The target is the Microcin J25-processing protein McjB C-terminal domain-containing protein from Dyadobacter.

Target sequence: MSKIGKLIRRWRNLSGPEKWIFLRATWCLLWIKAGLVLLPFPTFRKWYHRLSSPSRLQEPDPGLTQRTVWAVDTAANLLPLELLCLPRALATKYLLRNFPALTLEIGIEINPAKQFEAHAWVEQNGNIIIGRWPETVSYKRLWVWE

Starting antibody Fv, numbered sequentially along each chain: VH: QVQLQESGPGLVKPSETLSLTCTVSGFSISDYALHWVRQAPGKGLEWLGVIDYRGGTNYNTPFTSRLTISVDTSKNQFSLKLSSVTAADTAVYYCARLEVQSGFHWGQGTLVTVSS VL: EIVLTQSPDFQSVTPKEKVTITCRASQSLGDDLHWYQQKPDQSPKLLIKHATTLESGIPSRFSGSGSGTDFTLTINSLEAEDAATYYCQQRFSSISTFGQGTKLEIK

Predicted complex (target, then binder):
Amino acid sequence: MSKIGKLIRRWRNLSGPEKWIFLRATWCLLWIKAGLVLLPFPTFRKWYHRLSSPSRLQEPDPGLTQRTVWAVDTAANLLPLELLCLPRALATKYLLRNFPALTLEIGIEINPAKQFEAHAWVEQNGNIIIGRWPETVSYKRLWVWE
Amino acid sequence: QVQLQESGPGLVKPSETLSLTCTVSGFSISDYALHWVRQAPGKGLEWLGVIDYRGGTNYNTPFTSRLTISVDTSKNQFSLKLSSVTAADTAVYYCARLEVQSGFHWGQGTLVTVSS
Amino acid sequence: EIVLTQSPDFQSVTPKEKVTITCRASQSLGDDLHWYQQKPDQSPKLLIKHATTLESGIPSRFSGSGSGTDFTLTINSLEAEDAATYYCQQRFSSISTFGQGTKLEIK
Repeated sequence: MSKIGKLIRRWRNLSGPEKWIFLRATWCLLWIKAGLVLLPFPTFRKWYHRLSSPSRLQEPDPGLTQRTVWAVDTAANLLPLELLCLPRALATKYLLRNFPALTLEIGIEINPAKQFEAHAWVEQNGNIIIGRWPETVSYKRLWVWE
Repeated sequence: QVQLQESGPGLVKPSETLSLTCTVSGFSISDYALHWVRQAPGKGLEWLGVIDYRGGTNYNTPFTSRLTISVDTSKNQFSLKLSSVTAADTAVYYCARLEVQSGFHWGQGTLVTVSS
Repeated sequence: EIVLTQSPDFQSVTPKEKVTITCRASQSLGDDLHWYQQKPDQSPKLLIKHATTLESGIPSRFSGSGSGTDFTLTINSLEAEDAATYYCQQRFSSISTFGQGTKLEIK
């Protein structure tokens, strides 16, 4: 079965809400990637902050959180773009912006034998929801994306 | 080696303030969320509160008026103060570091008895 | 407040048998449910994180399953050293809570 045929079958098997959040995640990743590539970083950061401000706070919903994370990762894996940890974290925080206690964290792996590598992830109440890493790696926090 | 060690008076009189310090080694407290949990003798675990690495706190509802968690980054220590204690506050007090992708890394615990 | 109810409260078990402990949440947690083991006079020790993921250094006889509101800790072949009290924990809410505990003893 072709790659296109497998994608169509996966699409047909999605519920309406899953289709909707997938489309929202795809669009969100596209405009975030475009902003990161096309805008000066300070300009993108100001614009993102404005757009990602909550309109009204809502009780966290673990079902919506799980679907959003799934949608962001799935869309990022399928799009013909390099969508690494930062665009995925930004998209997740934007999509869940009305949930309280979300933070986008930036960290660095410190290993004496290796070069430093940066990573971005999102936490809800100190619990990582997207951007988990293998147990063989540890990151030191540097700052929170404001 | 990551270690957390609670310290403070083992005996506190009713109506006074229970004050504990957690001294940590093997990591910087500015990098982690730091928690307090207690366990009354023969009872289960009770979460008290957290201080995040930016100094934001969140306390369990019964303790919001009595509990203060603070950090001293220069000493790599964080502390708990529980005011107006009663015999019901007799417990083993644990400090813990939250490993964001895992769970709590616990201290050894210290017994605090509230008695006249 | 999210209430976690464990079952059973107490169980006496023969070595090498399979043991199952359940944790039920008062609302959906997704996979934000973690299991701890506590032996007498010791601090709790993490066994299972995020409902199903085994913590590094924990024997493979331990496993976790479930999502949403119903979660299970399984010990496939009980060893004598597994006699302890087991707790589930949620960190989904800004106020974390623990189950009441399940004490396992060896027959």

All structures and binding effects here are computed predictions, and experiments might show something different.

The first candidate has alanine in place of heavy-chain Gln101, isoleucine in place of light-chain Ser28 and tyrosine in place of light-chain Phe92. It is a far poorer predicted binder than the starting design, which remains the template. Gln101 normally lies against target Ile128, Arg132 and Trp133, Phe92 covers target Pro60 to Pro62, and Ser28 is peripheral. The mutant cannot be placed reliably, so the blame is hard to divide.

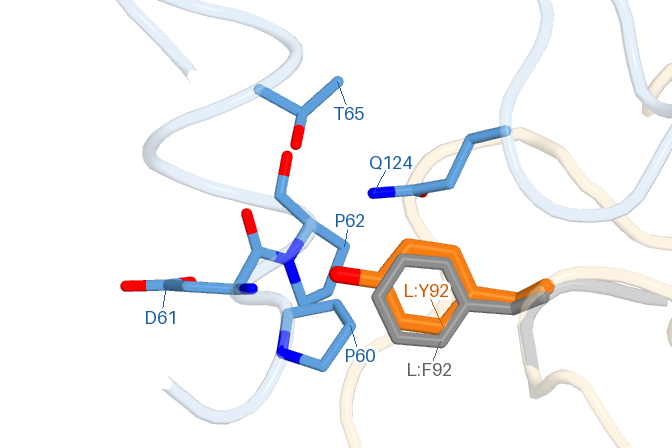
Tyrosine (orange) in place of light-chain Phe92 (gray), overlaid on the template pose near target Pro60, Asp61 and Pro62 (blue). Here and below, any dashes link polar atoms that lie close in one sampled model; the discussion ignores those that don't recur across predictions.

Tyrosine in place of light-chain Arg91 is expected to reduce affinity sharply. This CDR-L3 arginine hydrogen-bonds to target Asn127, an interaction that a rigid ring may struggle to reproduce, although no convincing complex emerges to show it.

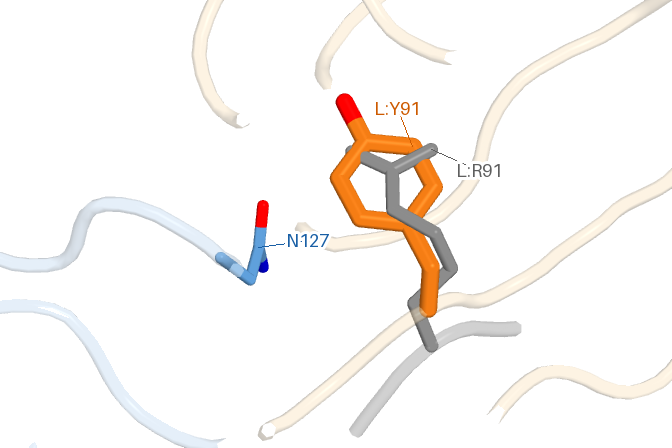
Tyrosine in place of light-chain Arg91, overlaid on the template pose beside target Asn127.

Valine in place of light-chain Leu29 gives a better predicted binder and becomes the template. The leucine only grazes target Pro62 and the valine makes no consistent contact, so the effect is probably indirect, perhaps through how CDR-L1 sits. Target Asn127 gains a hydrogen bond with the light-chain Arg91 backbone and packing from heavy-chain Leu98, while light-chain Glu55 no longer sits close to the like-charged target Glu135.

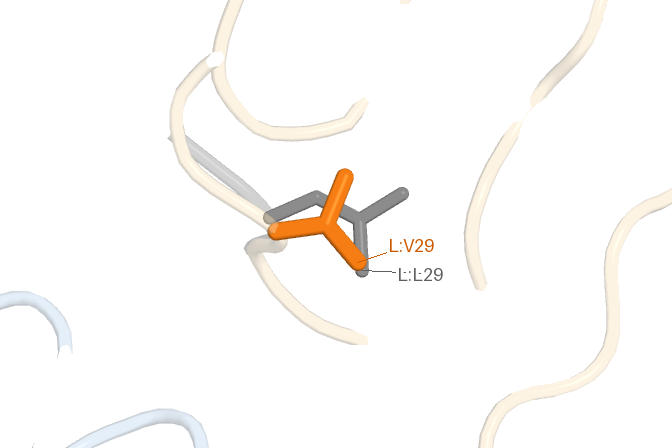
Valine in place of light-chain Leu29, with the earlier binder overlaid on the new pose and no target residue close enough to draw.

With tyrosine in place of light-chain Asp32, predicted affinity is essentially unchanged, and the template keeps its aspartate. A hydrogen bond to target Asn127 gives way to packing against Asn127 and Ile129. The pose shifts, and heavy-chain Leu98 and light-chain Arg91 stop packing against that asparagine, so gains and losses plausibly cancel.

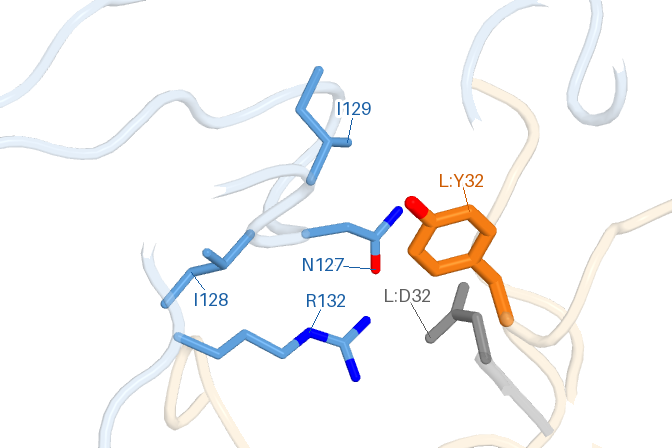
Tyrosine in place of light-chain Asp32, with target Asn127, Ile128, Ile129 and Arg132.

Next come tyrosine in place of heavy-chain Arg54, threonine in place of light-chain Gly30 and asparagine in place of light-chain Arg91. Together they are expected to reduce affinity greatly, and the binding mode becomes uncertain. Arg54 and Gly30 only skim the target, whereas Arg91 engages target Asn127 through both backbone and side chain. That makes Arg91 the natural suspect, though this candidate does not isolate it.

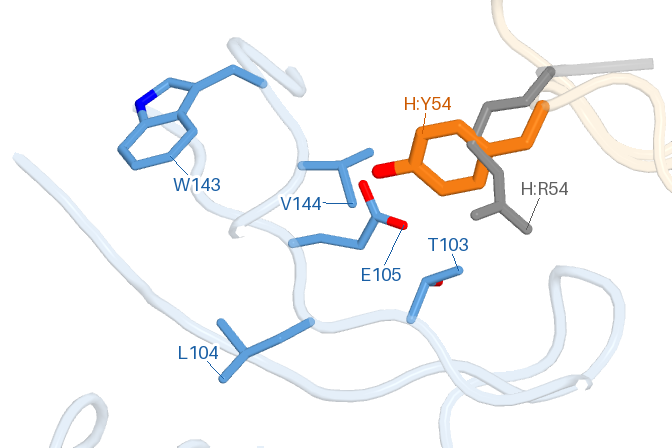
Tyrosine in place of heavy-chain Arg54, overlaid on the template pose near target Thr103, Glu105 and Val144.

Lysine in place of light-chain Arg91 makes a much poorer predicted binder, with no dependable pose. Positive charge alone therefore seems insufficient beside target Asn127. Arginine's longer reach and flat, hydrogen-bonding guanidinium group may be what counts.

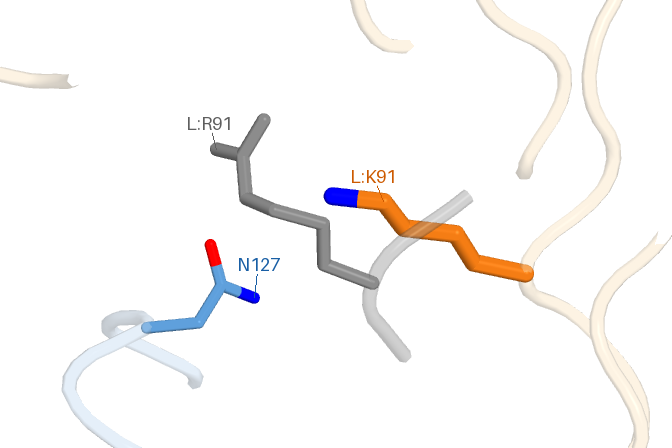
Lysine in place of light-chain Arg91, overlaid on the template pose next to target Asn127.

Another candidate combines tyrosine in place of heavy-chain Ala33, lysine in place of heavy-chain Gly56 and leucine in place of light-chain Asp31. It is expected to enhance affinity, and all three mutations enter the template. Where alanine scarcely reaches the target's Asn125 and Gly126, tyrosine rests against Gly126 and Glu123 and hydrogen-bonds to the latter. Neither Lys56 nor Leu31 makes a lasting contact, and the salt bridge from light-chain Asp31 to target Arg132 is gone. The tyrosine is an attractive explanation, but the pose also shifts, and its companions may contribute.

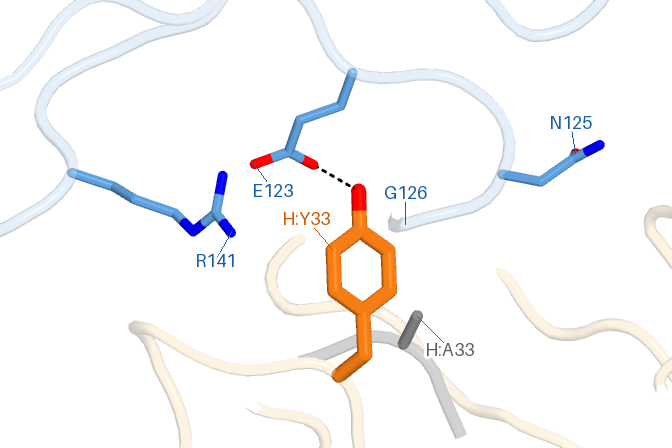
Tyrosine in place of heavy-chain Ala33, with target Glu123, Asn125, Gly126 and Arg141.

Phenylalanine in place of heavy-chain Tyr33 yields a poorer predicted binder, so the tyrosine stays. The ring still lies against target Gly126, but without the hydroxyl it cannot hydrogen-bond to target Glu123. Heavy-chain Asp31 also loses its side-chain bond to the target Arg141 backbone. Since the mutation removes only the hydroxyl, that group appears to add something beyond the ring's bulk.

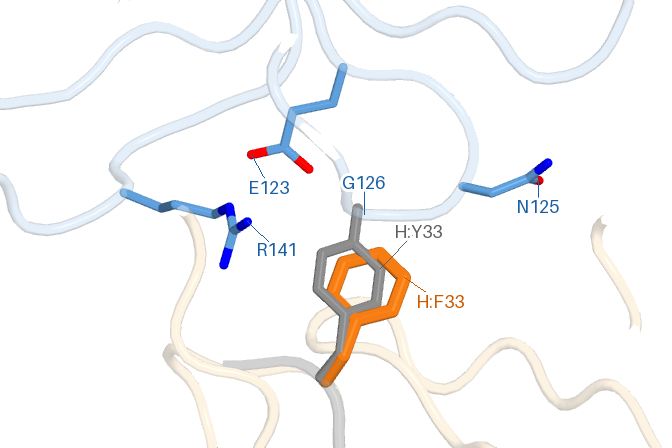
Phenylalanine in place of heavy-chain Tyr33, with target Glu123, Asn125 and Gly126.

In the light chain, aspartate in place of Ser56, proline in place of Phe92 and threonine in place of Ser94 are expected to reduce affinity severely. No trustworthy pose results. Proline removes the ring that meets target Pro60 and Pro62 and constrains a backbone that hydrogen-bonds to target Asn125, while Asp56 may bring negative charge near target Glu135. Either could matter, and Thr94 cannot be excluded.

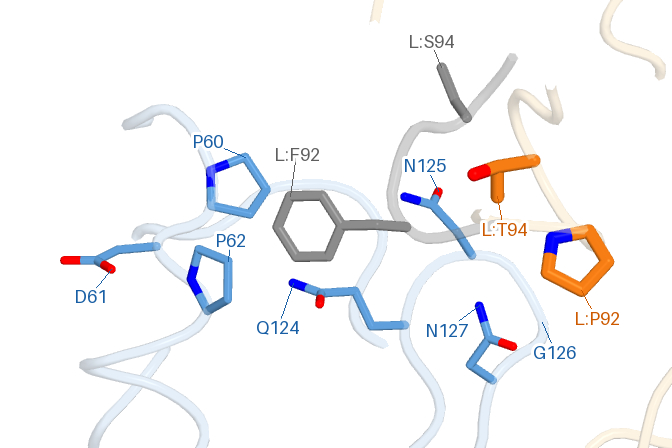
Proline in place of light-chain Phe92 and threonine in place of light-chain Ser94, overlaid on the template pose near target Pro60, Pro62 and Asn125.

Also in the light chain, arginine in place of Ser28, tyrosine in place of His34 and aspartate in place of Ser94 leave predicted affinity about level, and none is kept. All three original residues make only glancing contact. Arg28 now forms a salt bridge with target Asp61, Tyr34 hydrogen-bonds to target Asn127, and Asp94 stays marginal. The new polar contacts may do little more than repay the cost of displacing water.

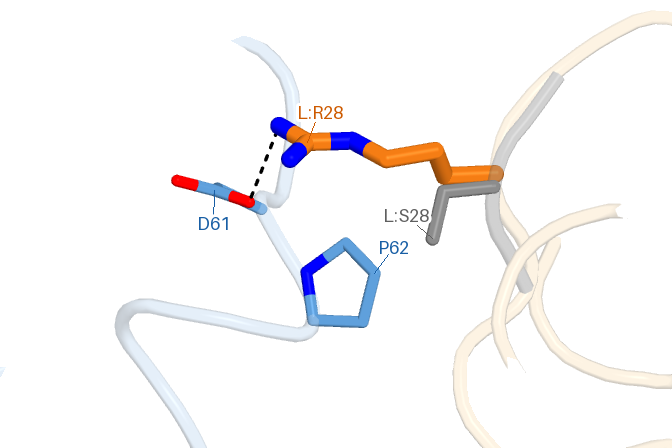
Arginine in place of light-chain Ser28, with target Asp61 and Pro62.

The candidate with tyrosine in place of light-chain Gly30 is a far poorer predicted binder. Glycine hardly meets target Pro62, whereas the ring packs against both Pro62 and Gln66, although heavy-chain Asp31 loses its bond to the target Arg141 backbone. These contacts do not readily explain so large a drop. Perhaps CDR-L1 needs glycine's backbone freedom.

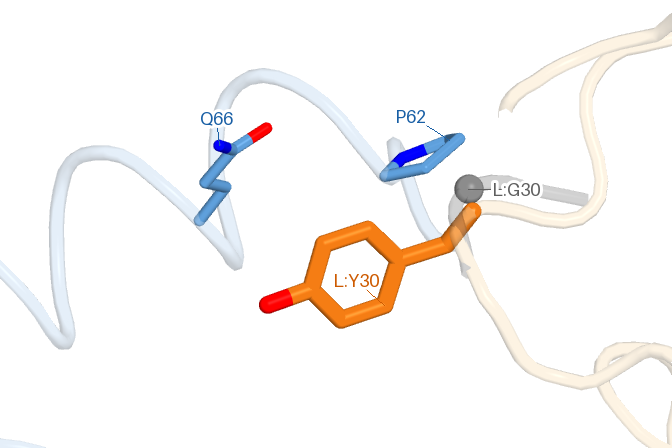
Tyrosine in place of light-chain Gly30, with target Pro62 and Gln66.

Aspartate in place of heavy-chain Val100, threonine in place of light-chain Arg91 and asparagine in place of light-chain Ser94 are together expected to reduce affinity steeply. Val100 sits against target Gly126 and Trp133, an unpromising environment for a carboxylate. However, other replacements of Arg91 are very costly on their own, and with no reliable complex the effects cannot be separated.

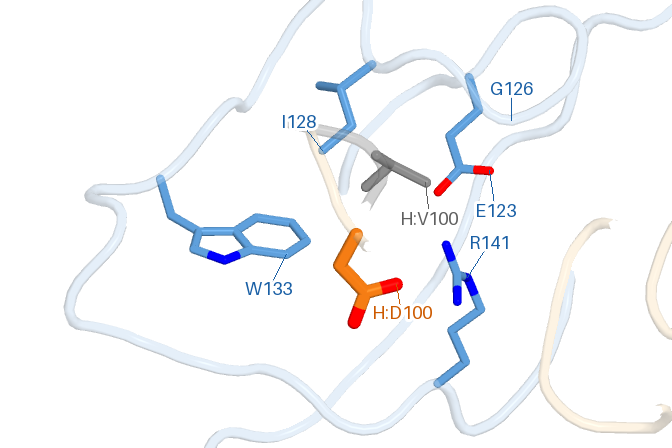
Aspartate in place of heavy-chain Val100, with target Glu123, Gly126, Ile128 and Trp133.

Isoleucine in place of heavy-chain Tyr53 produces a much poorer predicted binder whose placement is unresolved. This CDR-H2 tyrosine hydrogen-bonds to target Glu105 and lies against target Arg141 and Val144, all strand residues. A shorter, branched side chain cannot make that bond and probably covers the surface less well.

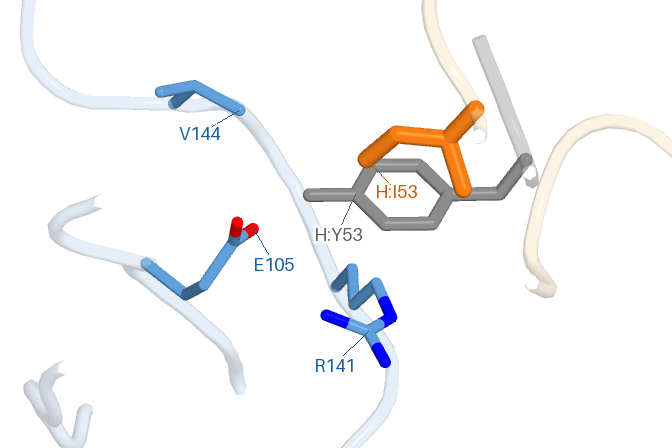
Isoleucine in place of heavy-chain Tyr53, with target Glu105, Arg141 and Val144.

With glutamate in place of heavy-chain Asp31, phenylalanine in place of light-chain Ser28 and leucine in place of light-chain Ser94, a large reduction in affinity is expected. Asp31 forms a salt bridge with target Lys140 and hydrogen-bonds to target Arg141, a geometry that an extra methylene could upset. The serines barely reach the target, but without a credible pose their bulky replacements remain suspects too.

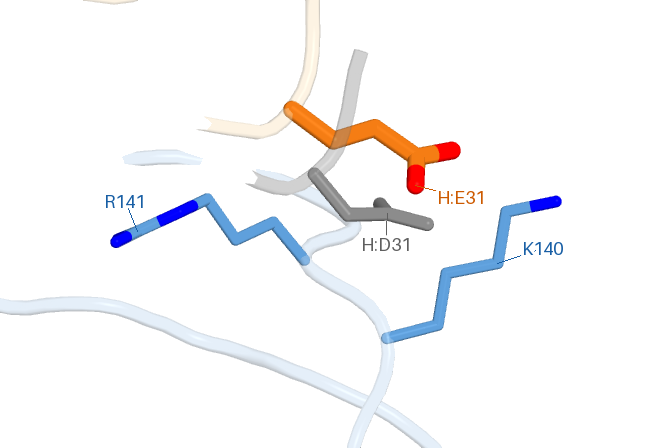
Glutamate in place of heavy-chain Asp31, with target Lys140 and Arg141.

On the current template, tyrosine in place of light-chain Arg91 again gives a far poorer predicted binder. This time there is a pose to inspect: the backbone hydrogen bond to target Asn127 survives, but the side-chain bond is replaced by ring packing. That packing apparently cannot stand in for what arginine supplies.

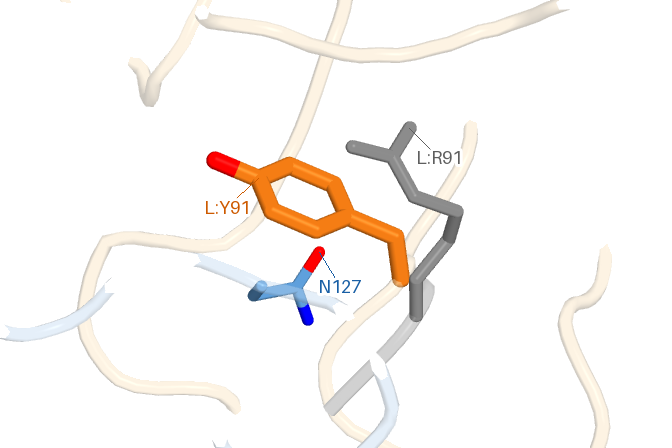
Tyrosine in place of light-chain Arg91, with target Asn127.

On the same template, tyrosine in place of light-chain Asp32 is expected to enhance affinity, and it is carried forward. By now the aspartate only brushes target Asn127, so the ring packs there without sacrificing a hydrogen bond, which may be why the earlier neutral result does not repeat. Elsewhere, heavy-chain Arg54 gains a salt bridge with target Glu146, and heavy-chain Val100 meets target Glu123.

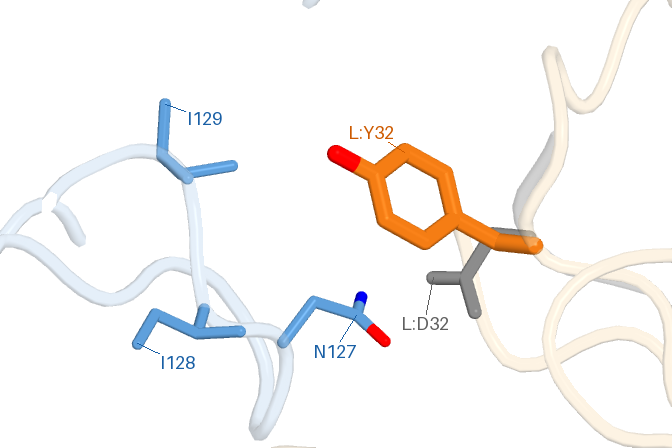
Tyrosine in place of light-chain Asp32, with target Asn127, Ile128 and Ile129.

A candidate with leucine in place of heavy-chain Tyr33, phenylalanine in place of heavy-chain Arg54 and arginine in place of light-chain Gly30 is a much poorer predicted binder. It removes the polar partners of target Glu123 and Glu146 and replaces a glycine that already looks sensitive. No well-defined complex emerges, and any of the three could be responsible.

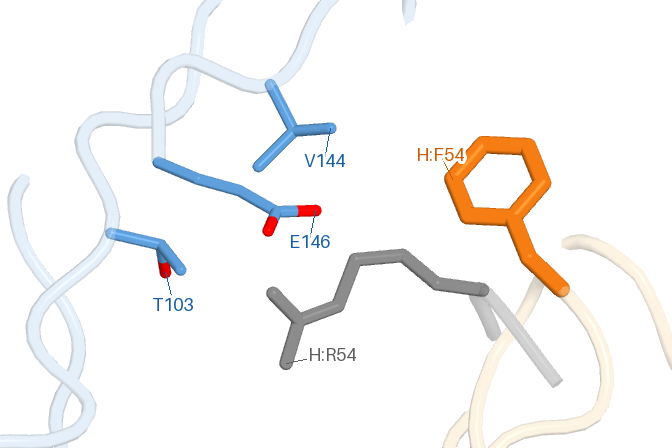
Phenylalanine in place of heavy-chain Arg54, overlaid on the template pose near target Thr103, Val144 and Glu146.

The best design overall carries heavy-chain Tyr33 and Lys56 with light-chain Val29, Leu31 and Tyr32, and it is a far better predicted binder than the start.

Its sequence: VH: QVQLQESGPGLVKPSETLSLTCTVSGFSISDYYLHWVRQAPGKGLEWLGVIDYRGKTNYNTPFTSRLTISVDTSKNQFSLKLSSVTAADTAVYYCARLEVQSGFHWGQGTLVTVSS VL: EIVLTQSPDFQSVTPKEKVTITCRASQSVGLYLHWYQQKPDQSPKLLIKHATTLESGIPSRFSGSGSGTDFTLTINSLEAEDAATYYCQQRFSSISTFGQGTKLEIK

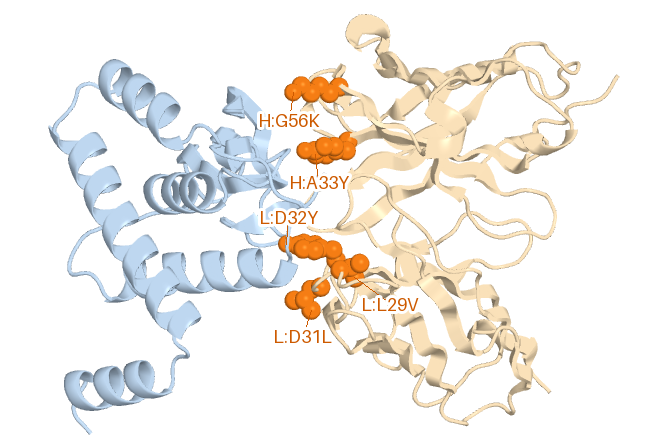
The whole final complex, with the target pale blue, the binder pale orange and the side chains that differ from the start as orange spheres.

For this target, the predictions favor a heavy chain that pairs polar groups with the charged surface: Asp31 for target Lys140 and the Arg141 backbone, Tyr33 for target Glu123, and Tyr53 for target Glu105. Both tyrosines supply a ring and a hydroxyl, and single mutations support each. Heavy-chain Arg54 pairs with target Glu146, while the uncharged Val100 and Gln101 of CDR-H3 cover target Ile128 and Trp133, although these three, like Asp31, are tested only in combinations.

In the light chain, the predictions favor Arg91 and Tyr32 around target Asn127, with Phe92 against target Pro60 to Pro62 and its backbone bonded to target Asn125. Every candidate lacking Arg91 fares much worse, even though only its backbone bond is evident in the final complex, so its side chain may also help shape the site. The benefit of Tyr32 depends on the rest of the design, and nearby the smaller Val29 and Gly30 are preferred.

The modelling argues against replacing light-chain Arg91, putting bulk at light-chain Gly30, or trading the heavy-chain tyrosines for purely hydrophobic residues. It also cautions against adding contacts at the rim for their own sake, since new packing or a new salt bridge there need not enhance predicted affinity.